Mutating a nanobody against a clostridial DUF2007 protein

The target is a DUF2007 domain-containing protein from Clostridia, possibly just one domain of it. Its site combines helices, a strand and loops, with hydrophobic side chains among many glutamates.

Target sequence: MEKSWVKLVTLPNMMEAEILKGYLESSSIEVMVKSEAIGQIHGLTAGPLAEVEIWVPAEKYEEAEKLLKGFEENGSEGNTY

Starting nanobody: QVQLQESGGGLVQAGGSLRLSCAASGGTGSISAMGWFRQAPGKEREFVAASRWISGRTYYADSVRGRFTISRDNAKNTVYLEMNSLKPEDTAVYYCAAAESLFARVRNPEDYDFWGQGTQVTVSS

Computed backbone of the complex, before any changes:
Amino acid sequence: MEKSWVKLVTLPNMMEAEILKGYLESSSIEVMVKSEAIGQIHGLTAGPLAEVEIWVPAEKYEEAEKLLKGFEENGSEGNTY
Amino acid sequence: QVQLQESGGGLVQAGGSLRLSCAASGGTGSISAMGWFRQAPGKEREFVAASRWISGRTYYADSVRGRFTISRDNAKNTVYLEMNSLKPEDTAVYYCAAAESLFARVRNPEDYDFWGQGTQVTVSS
Repeated sequence: MEKSWVKLVTLPNMMEAEILKGYLESSSIEVMVKSEAIGQIHGLTAGPLAEVEIWVPAEKYEEAEKLLKGFEENGSEGNTY
Repeated sequence: QVQLQESGGGLVQAGGSLRLSCAASGGTGSISAMGWFRQAPGKEREFVAASRWISGRTYYADSVRGRFTISRDNAKNTVYLEMNSLKPEDTAVYYCAAAESLFARVRNPEDYDFWGQGTQVTVSS
């Protein structure tokens, strides 16, 4: 039976995608990264062609979303204490 | 490129309510957060509220917690700031802002990439 994937988030570039991918994989969540082929061929790091999608298995979506919220909270609030 | 347009500002009595709107247009596919900031005459711009796009998590300055509510249109093109129990101290120009980075610190104006022109809110005593 074919594995079902769902999009978790769209990120502005591959660098942010690699960071989030590592974070999710450290919690045993499989990650598929989708990006524009033309942007990857040209090595783009900004603009719409640099955008990257993070996809996770559907059965892991709730767990991935919970991890993303924690990740955002630490960064978004400037919590370094 | 993302463009932001605020509306809904005006004059209101203390204790009253206003609803601000911020319409986003252009290439909005990678917006990660939207927020509201305000600047009173002679003061520095300060954080008011923000919402994360994917998670929907909301953040508020302590001075407005419990009185202001940030929300988003189901179509994801407009965010709102419902302001209740308004005080004269809330008088300011209110700015809408948007950030693309997942790592944007939502309380830090320097982490936002796009800004609206601002809308005046005046609260009379």

All structures and binding effects described here are computed, not measured. Residues are numbered sequentially along each chain, not by an antibody scheme. Each step mutates the nanobody and is compared with the parent, the best design so far.

Step 1 puts methionine in place of Leu102 in CDR3, and is predicted to be harmless. Leucine rests against the target's Leu11, Phe71 and Glu72, while its backbone hydrogen-bonds to Glu16. Methionine preserves all this and also reaches Leu68, suggesting that either hydrophobic side chain suits the patch. With no clear gain, the parent stays.

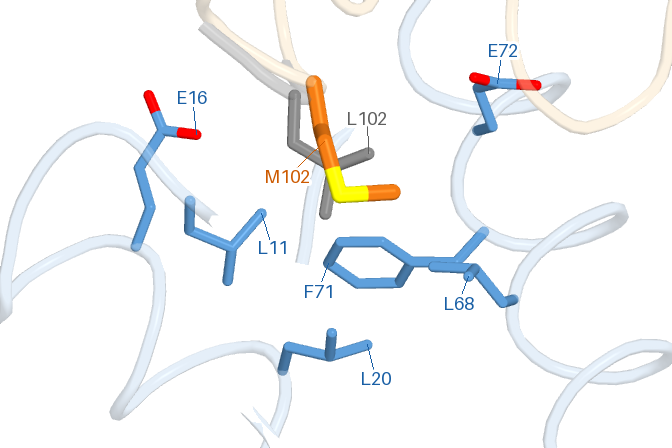
Methionine in place of Leu102 near the target's Leu11, Leu68 and Phe71, with the old side chain gray, the new one orange and target residues blue. These views use one predicted model apiece and draw its polar contacts as dashes; a bond that most other predictions lack is treated as absent in the text.

Step 2 combines histidine in place of Ser30 in CDR1 with lysine in place of Leu102. Predicted affinity decreases, and the variant cannot be placed reliably. Ser30 hydrogen-bonds to the target's Glu51, which a bulky ring might disturb, while lysine would bring a charge to the hydrophobic patch. Either could be responsible, and both are dropped.

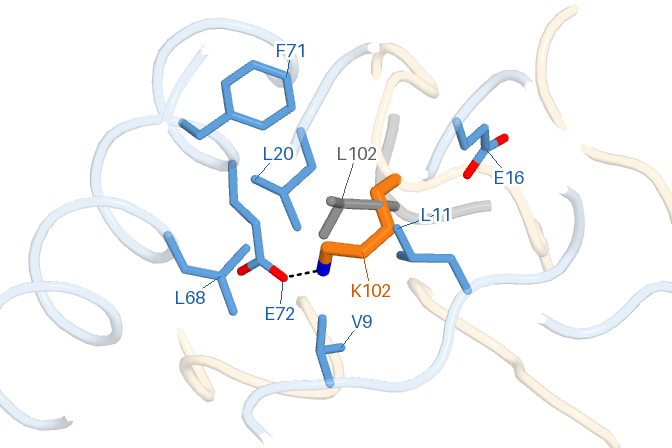
Lysine in place of Leu102, with the target's Leu11, Glu16 and Phe71.

Step 3, with valine in place of Ile54 and tyrosine in place of Ser55 in CDR2, is predicted to weaken binding. In the parent, Ile54 touches the target's Leu68, and Ser55 lies against Lys69 and hydrogen-bonds to Glu72. The variant's position is uncertain. Valine may fall short or tyrosine may crowd the helix, and neither is kept.

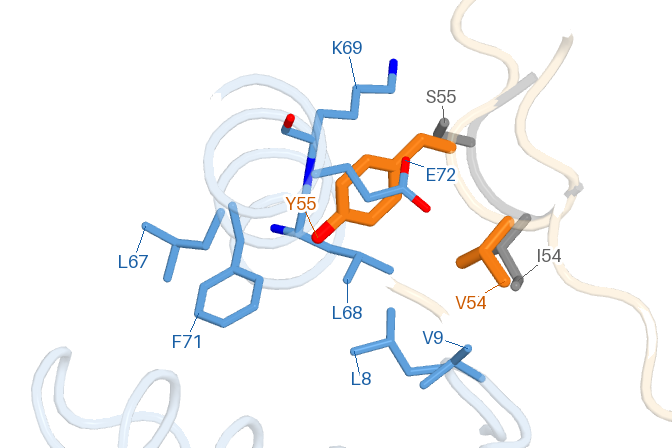
Valine in place of Ile54 and tyrosine in place of Ser55, laid onto the parent's pose near the target's Leu68, Lys69 and Glu72.

In step 4, proline in place of Leu102 is predicted to be harmful, leaving no dependable binding arrangement. Proline lacks leucine's reach and has no backbone NH, so it probably compromises both the hydrophobic contact and the bond to the target's Glu16. Leucine stays.

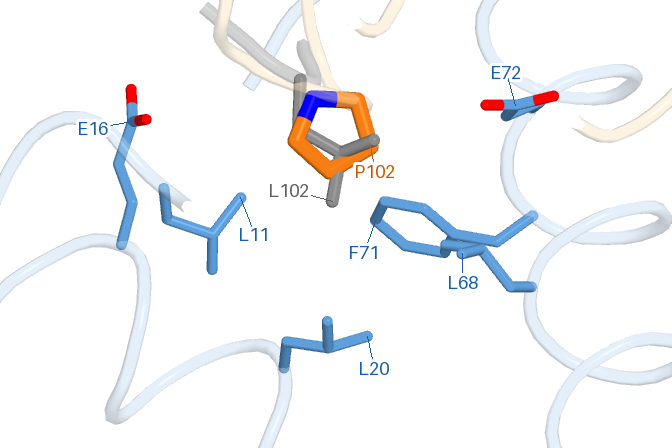
Proline in place of Leu102, with the target's Leu11, Glu16 and Phe71.

Step 5 tries aspartate in place of Glu100 in CDR3, and the modelled interface deteriorates. Glutamate touches the target's Pro12, whereas the variant has no trustworthy placement. Aspartate keeps the charge but is shorter and might miss Pro12, though that contact alone hardly explains the result. Glutamate is retained.

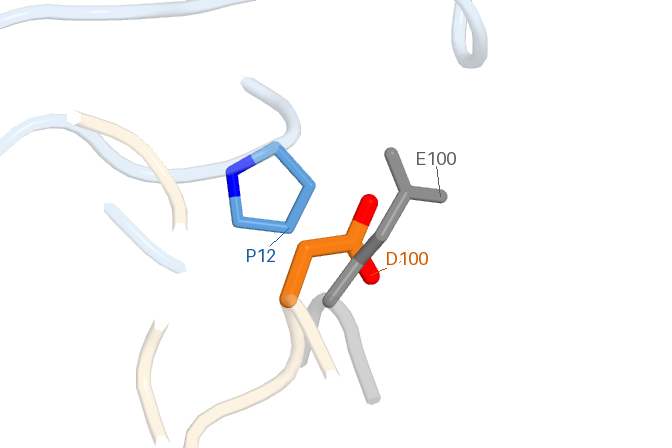
Aspartate in place of Glu100, with the target's Pro12.

With asparagine in place of Arg52 in CDR2, step 6 decreases predicted affinity. Arginine forms a salt bridge with the target's Glu72 and a hydrogen bond to Ser76. Short, neutral asparagine probably cannot span these residues, and the complex becomes uncertain. The parent stands.

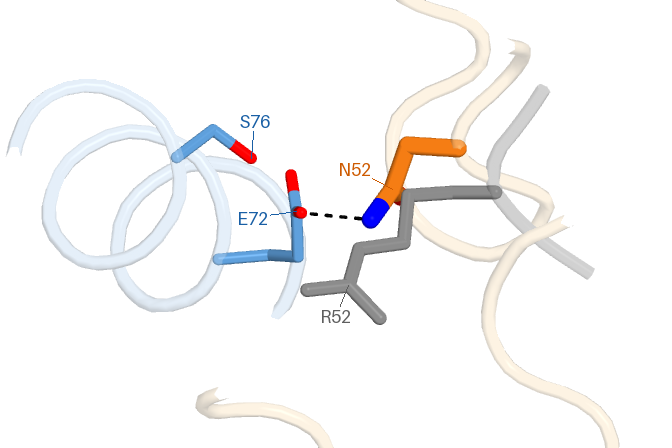
Asparagine in place of Arg52, with the target's Glu72 and Ser76.

Step 7 pairs threonine in place of Ser30 with leucine in place of Pro109 in CDR3, and the modelled interface improves. Threonine loses serine's hydrogen bond to the target's Glu51 but still touches it and now meets Thr10, plausibly through its extra methyl group. The backbone of the nanobody's Trp53 also gains a bond to Glu72. Position 109 has no lasting target contact before or after, but could influence loop shape, so the credit cannot be assigned. Both mutations enter the parent.

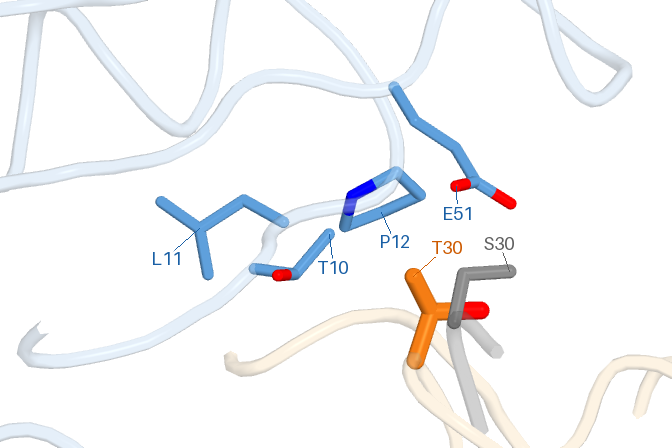
Threonine in place of Ser30, with the target's Thr10 and Glu51.

In step 8, alanine in place of Ile54 is predicted to weaken binding. Isoleucine now lies against the target's Leu68 and Glu72, with a backbone hydrogen bond to the latter. The alanine variant settles nowhere convincingly, suggesting that hydrophobic bulk matters here. Isoleucine remains.

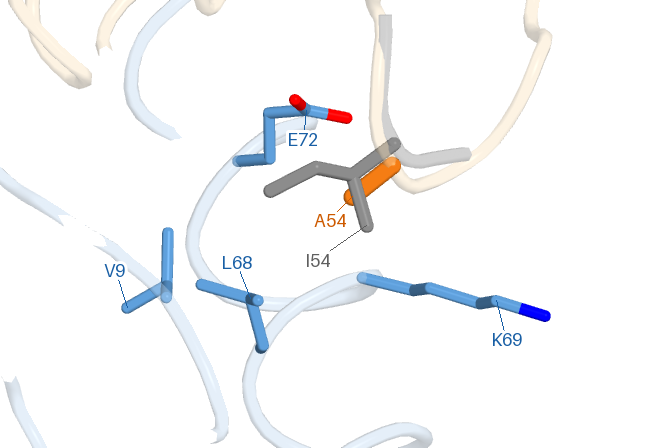
Alanine in place of Ile54, with the target's Leu68 and Glu72.

Step 9 tests tyrosine in place of Ser55 alone, and predicted affinity decreases sharply. Serine nestles against the target's Lys69 and Glu73, bonding to Glu72 through both backbone and side chain. A large ring probably cannot fit so close to the helix, and no reliable complex emerges. Tyrosine may therefore also explain step 3. Serine is kept.

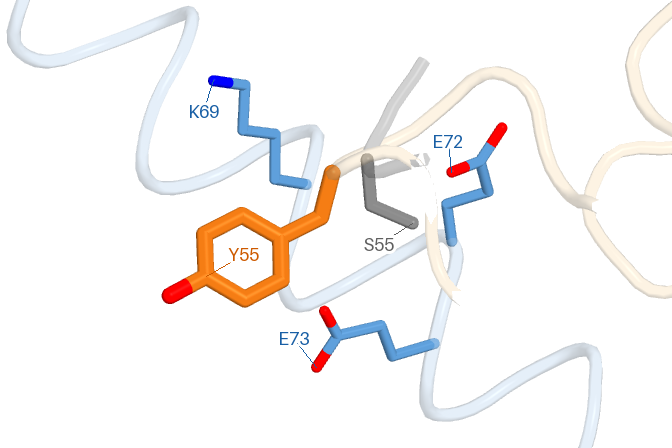
Tyrosine in place of Ser55, laid onto the parent's pose near the target's Lys69, Glu72 and Glu73.

Step 10 brings valine in place of Ser101 and leucine in place of Val106, both in CDR3. The modelled interface deteriorates greatly, with no credible placement. Valine cannot reproduce Ser101's side-chain hydrogen bond to the target's Glu16, and leucine adds bulk where Val106 meets the target's Ser76. Their effects cannot be separated, and both are discarded.

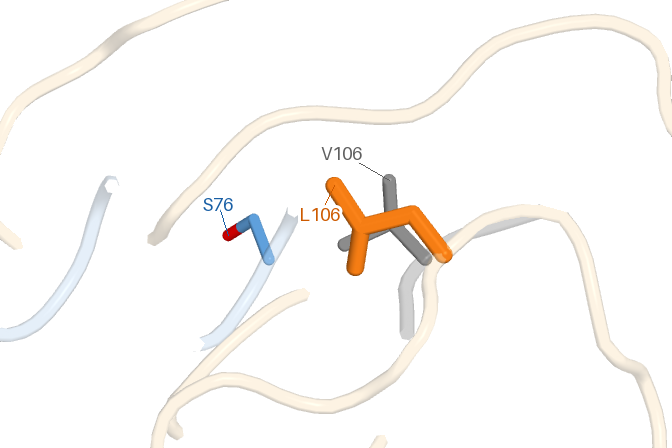
Leucine in place of Val106, laid onto the parent's pose near the target's Ser76.

In step 11, lysine in place of Ser32 in CDR1 is predicted to strengthen binding. Serine only grazes the target's Glu72, whereas lysine reaches the backbone of Thr10 and hydrogen-bonds to it. That anchor apparently outweighs losses in CDR2: Arg52's salt bridge and Trp53's bond to Glu72, and Tyr59's contact with Ser76. Lys32 is carried forward.

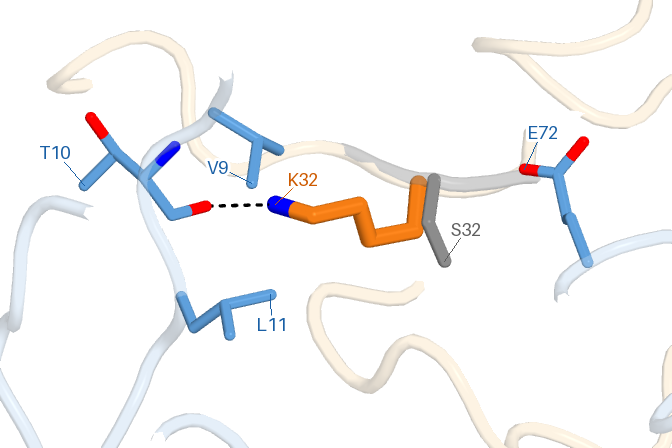
Lysine in place of Ser32, with the target's Thr10 and Glu72.

Step 12 places lysine in place of Arg57 in CDR2, and predicted affinity increases. Arginine by now merely brushes the target's Glu73 and Asn79, while lysine lies along Glu73 and hydrogen-bonds to its backbone. In CDR3, Arg105 and Val106 gain contacts with the target's Ser76 and Glu77, respectively. Since the charge is unchanged, fit is the likelier explanation. This variant becomes the parent.

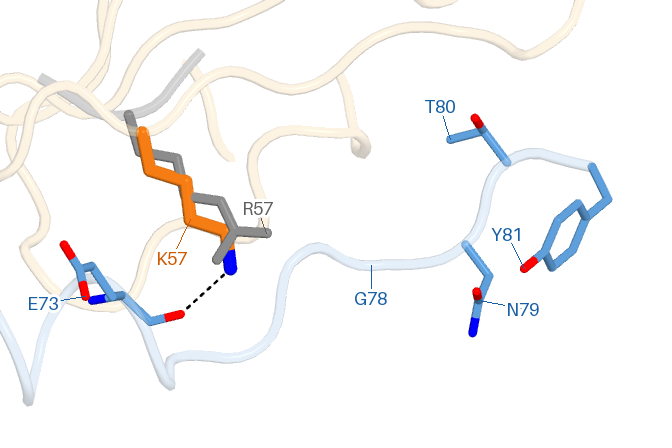
Lysine in place of Arg57, with the target's Glu73 and Asn79.

Proline in place of Val106, in step 13, is predicted to be harmful. Valine touches the target's Glu77 and bonds with it backbone to backbone, whereas proline only contacts Ser76. The nanobody also loses Arg107's backbone bond to Glu77, Arg105's contact with Gly78 and Arg52's bond to Ser76. Proline's rigid ring and missing NH probably disrupt the pairing of the two loops, and valine stays.

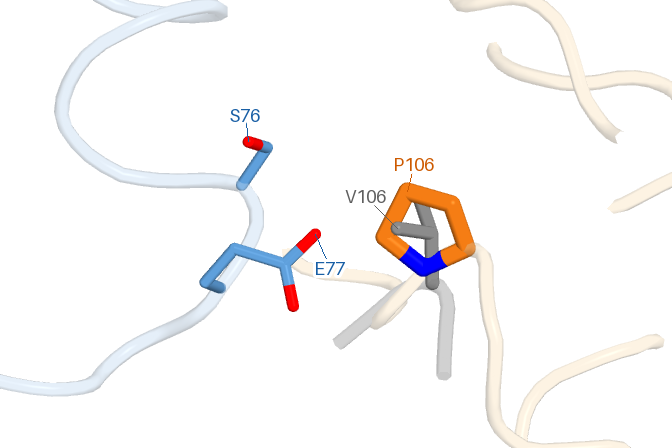
Proline in place of Val106, with the target's Ser76 and Glu77.

Step 14 introduces tyrosine in place of Phe103 in CDR3, and predicted affinity decreases. Both rings touch the target's Glu16, Ile19 and Phe71. Tyrosine adds a hydrogen bond to Glu16's backbone, and the nanobody's Thr30 regains contact with Glu51, so the contacts do not explain the decline. Partly burying a hydroxyl may cost more than its bond returns. Phenylalanine is retained.

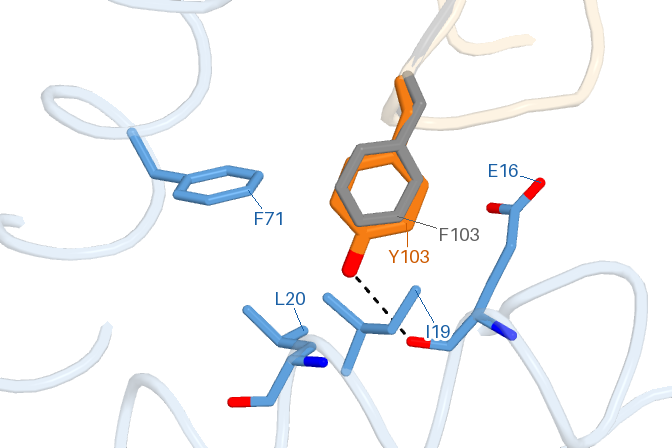
Tyrosine in place of Phe103, with the target's Glu16, Ile19 and Phe71.

With leucine in place of Asn108 in CDR3, step 15 leaves predicted affinity essentially unchanged. Asparagine skims the target's Glu77, Gly78 and Asn79, while leucine rests on Gly78. Glycine presumably offers too little hydrophobic surface to matter, and the parent stays.

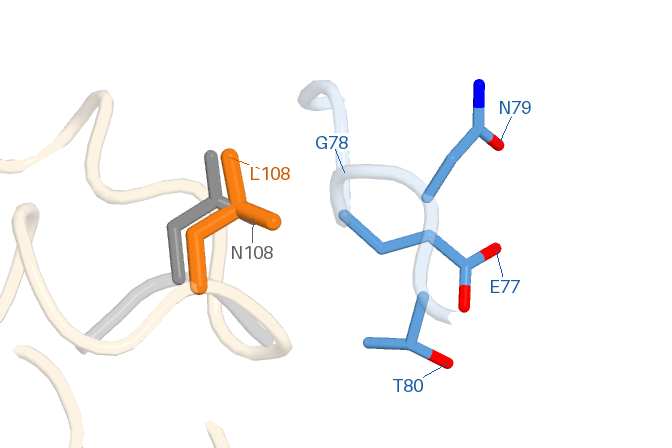
Leucine in place of Asn108, with the target's Glu77, Gly78 and Asn79.

Step 16 joins arginine in place of Glu100 with proline in place of Val106, and the modelled interface deteriorates. Glu100 sits near the like charge of the target's Glu51, whereas arginine forms a salt bridge with it and touches Pro12. Proline, however, loses steady target contact, and the backbone pairing with Glu77 disappears, along with the contacts of the nanobody's Arg52 and Arg105 with Ser76. Given step 13, proline is the likelier cause, and arginine's own effect is unknown. Neither is kept.

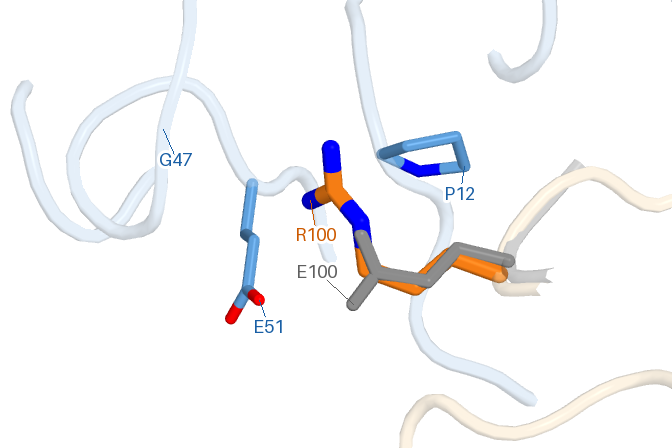
Arginine in place of Glu100, with the target's Pro12 and Glu51.

The best design comes from step 12 and carries Thr30, Lys32, Lys57 and Leu109. Its predicted affinity is greatly increased over the start, though the modelled interface is only moderately certain.

Final nanobody: QVQLQESGGGLVQAGGSLRLSCAASGGTGTIKAMGWFRQAPGKEREFVAASRWISGKTYYADSVRGRFTISRDNAKNTVYLEMNSLKPEDTAVYYCAAAESLFARVRNLEDYDFWGQGTQVTVSS

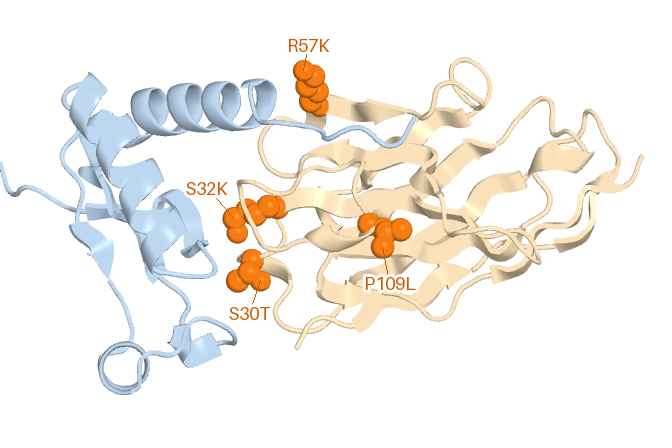
The final complex, with the target pale blue, the nanobody pale orange and side chains that differ from the start as orange spheres.

Against this target, the predictions favor a hydrophobic center, with leucine or methionine at nanobody position 102 and phenylalanine at 103 covering the target's Leu11, Ile19, Leu68 and Phe71, beside Ser101's bond to Glu16. In CDR2, they favor long Arg52, hydrophobic Ile54 and small, polar Ser55 around the target's Glu72. Lysines at 32 and 57 reach the target's backbone at Thr10 and Glu73, while Val106 and Arg107 pair their backbones with Glu77. Thr30 and Leu109 are supported only as a pair.

The predictions argue against proline at 102 or 106, tyrosine at 55 or 103, and shortening to Asn52, Ala54 or Asp100. Although this surface is acidic, they favor side chains that fit it and preserve backbone hydrogen bonds, even at the price of a salt bridge.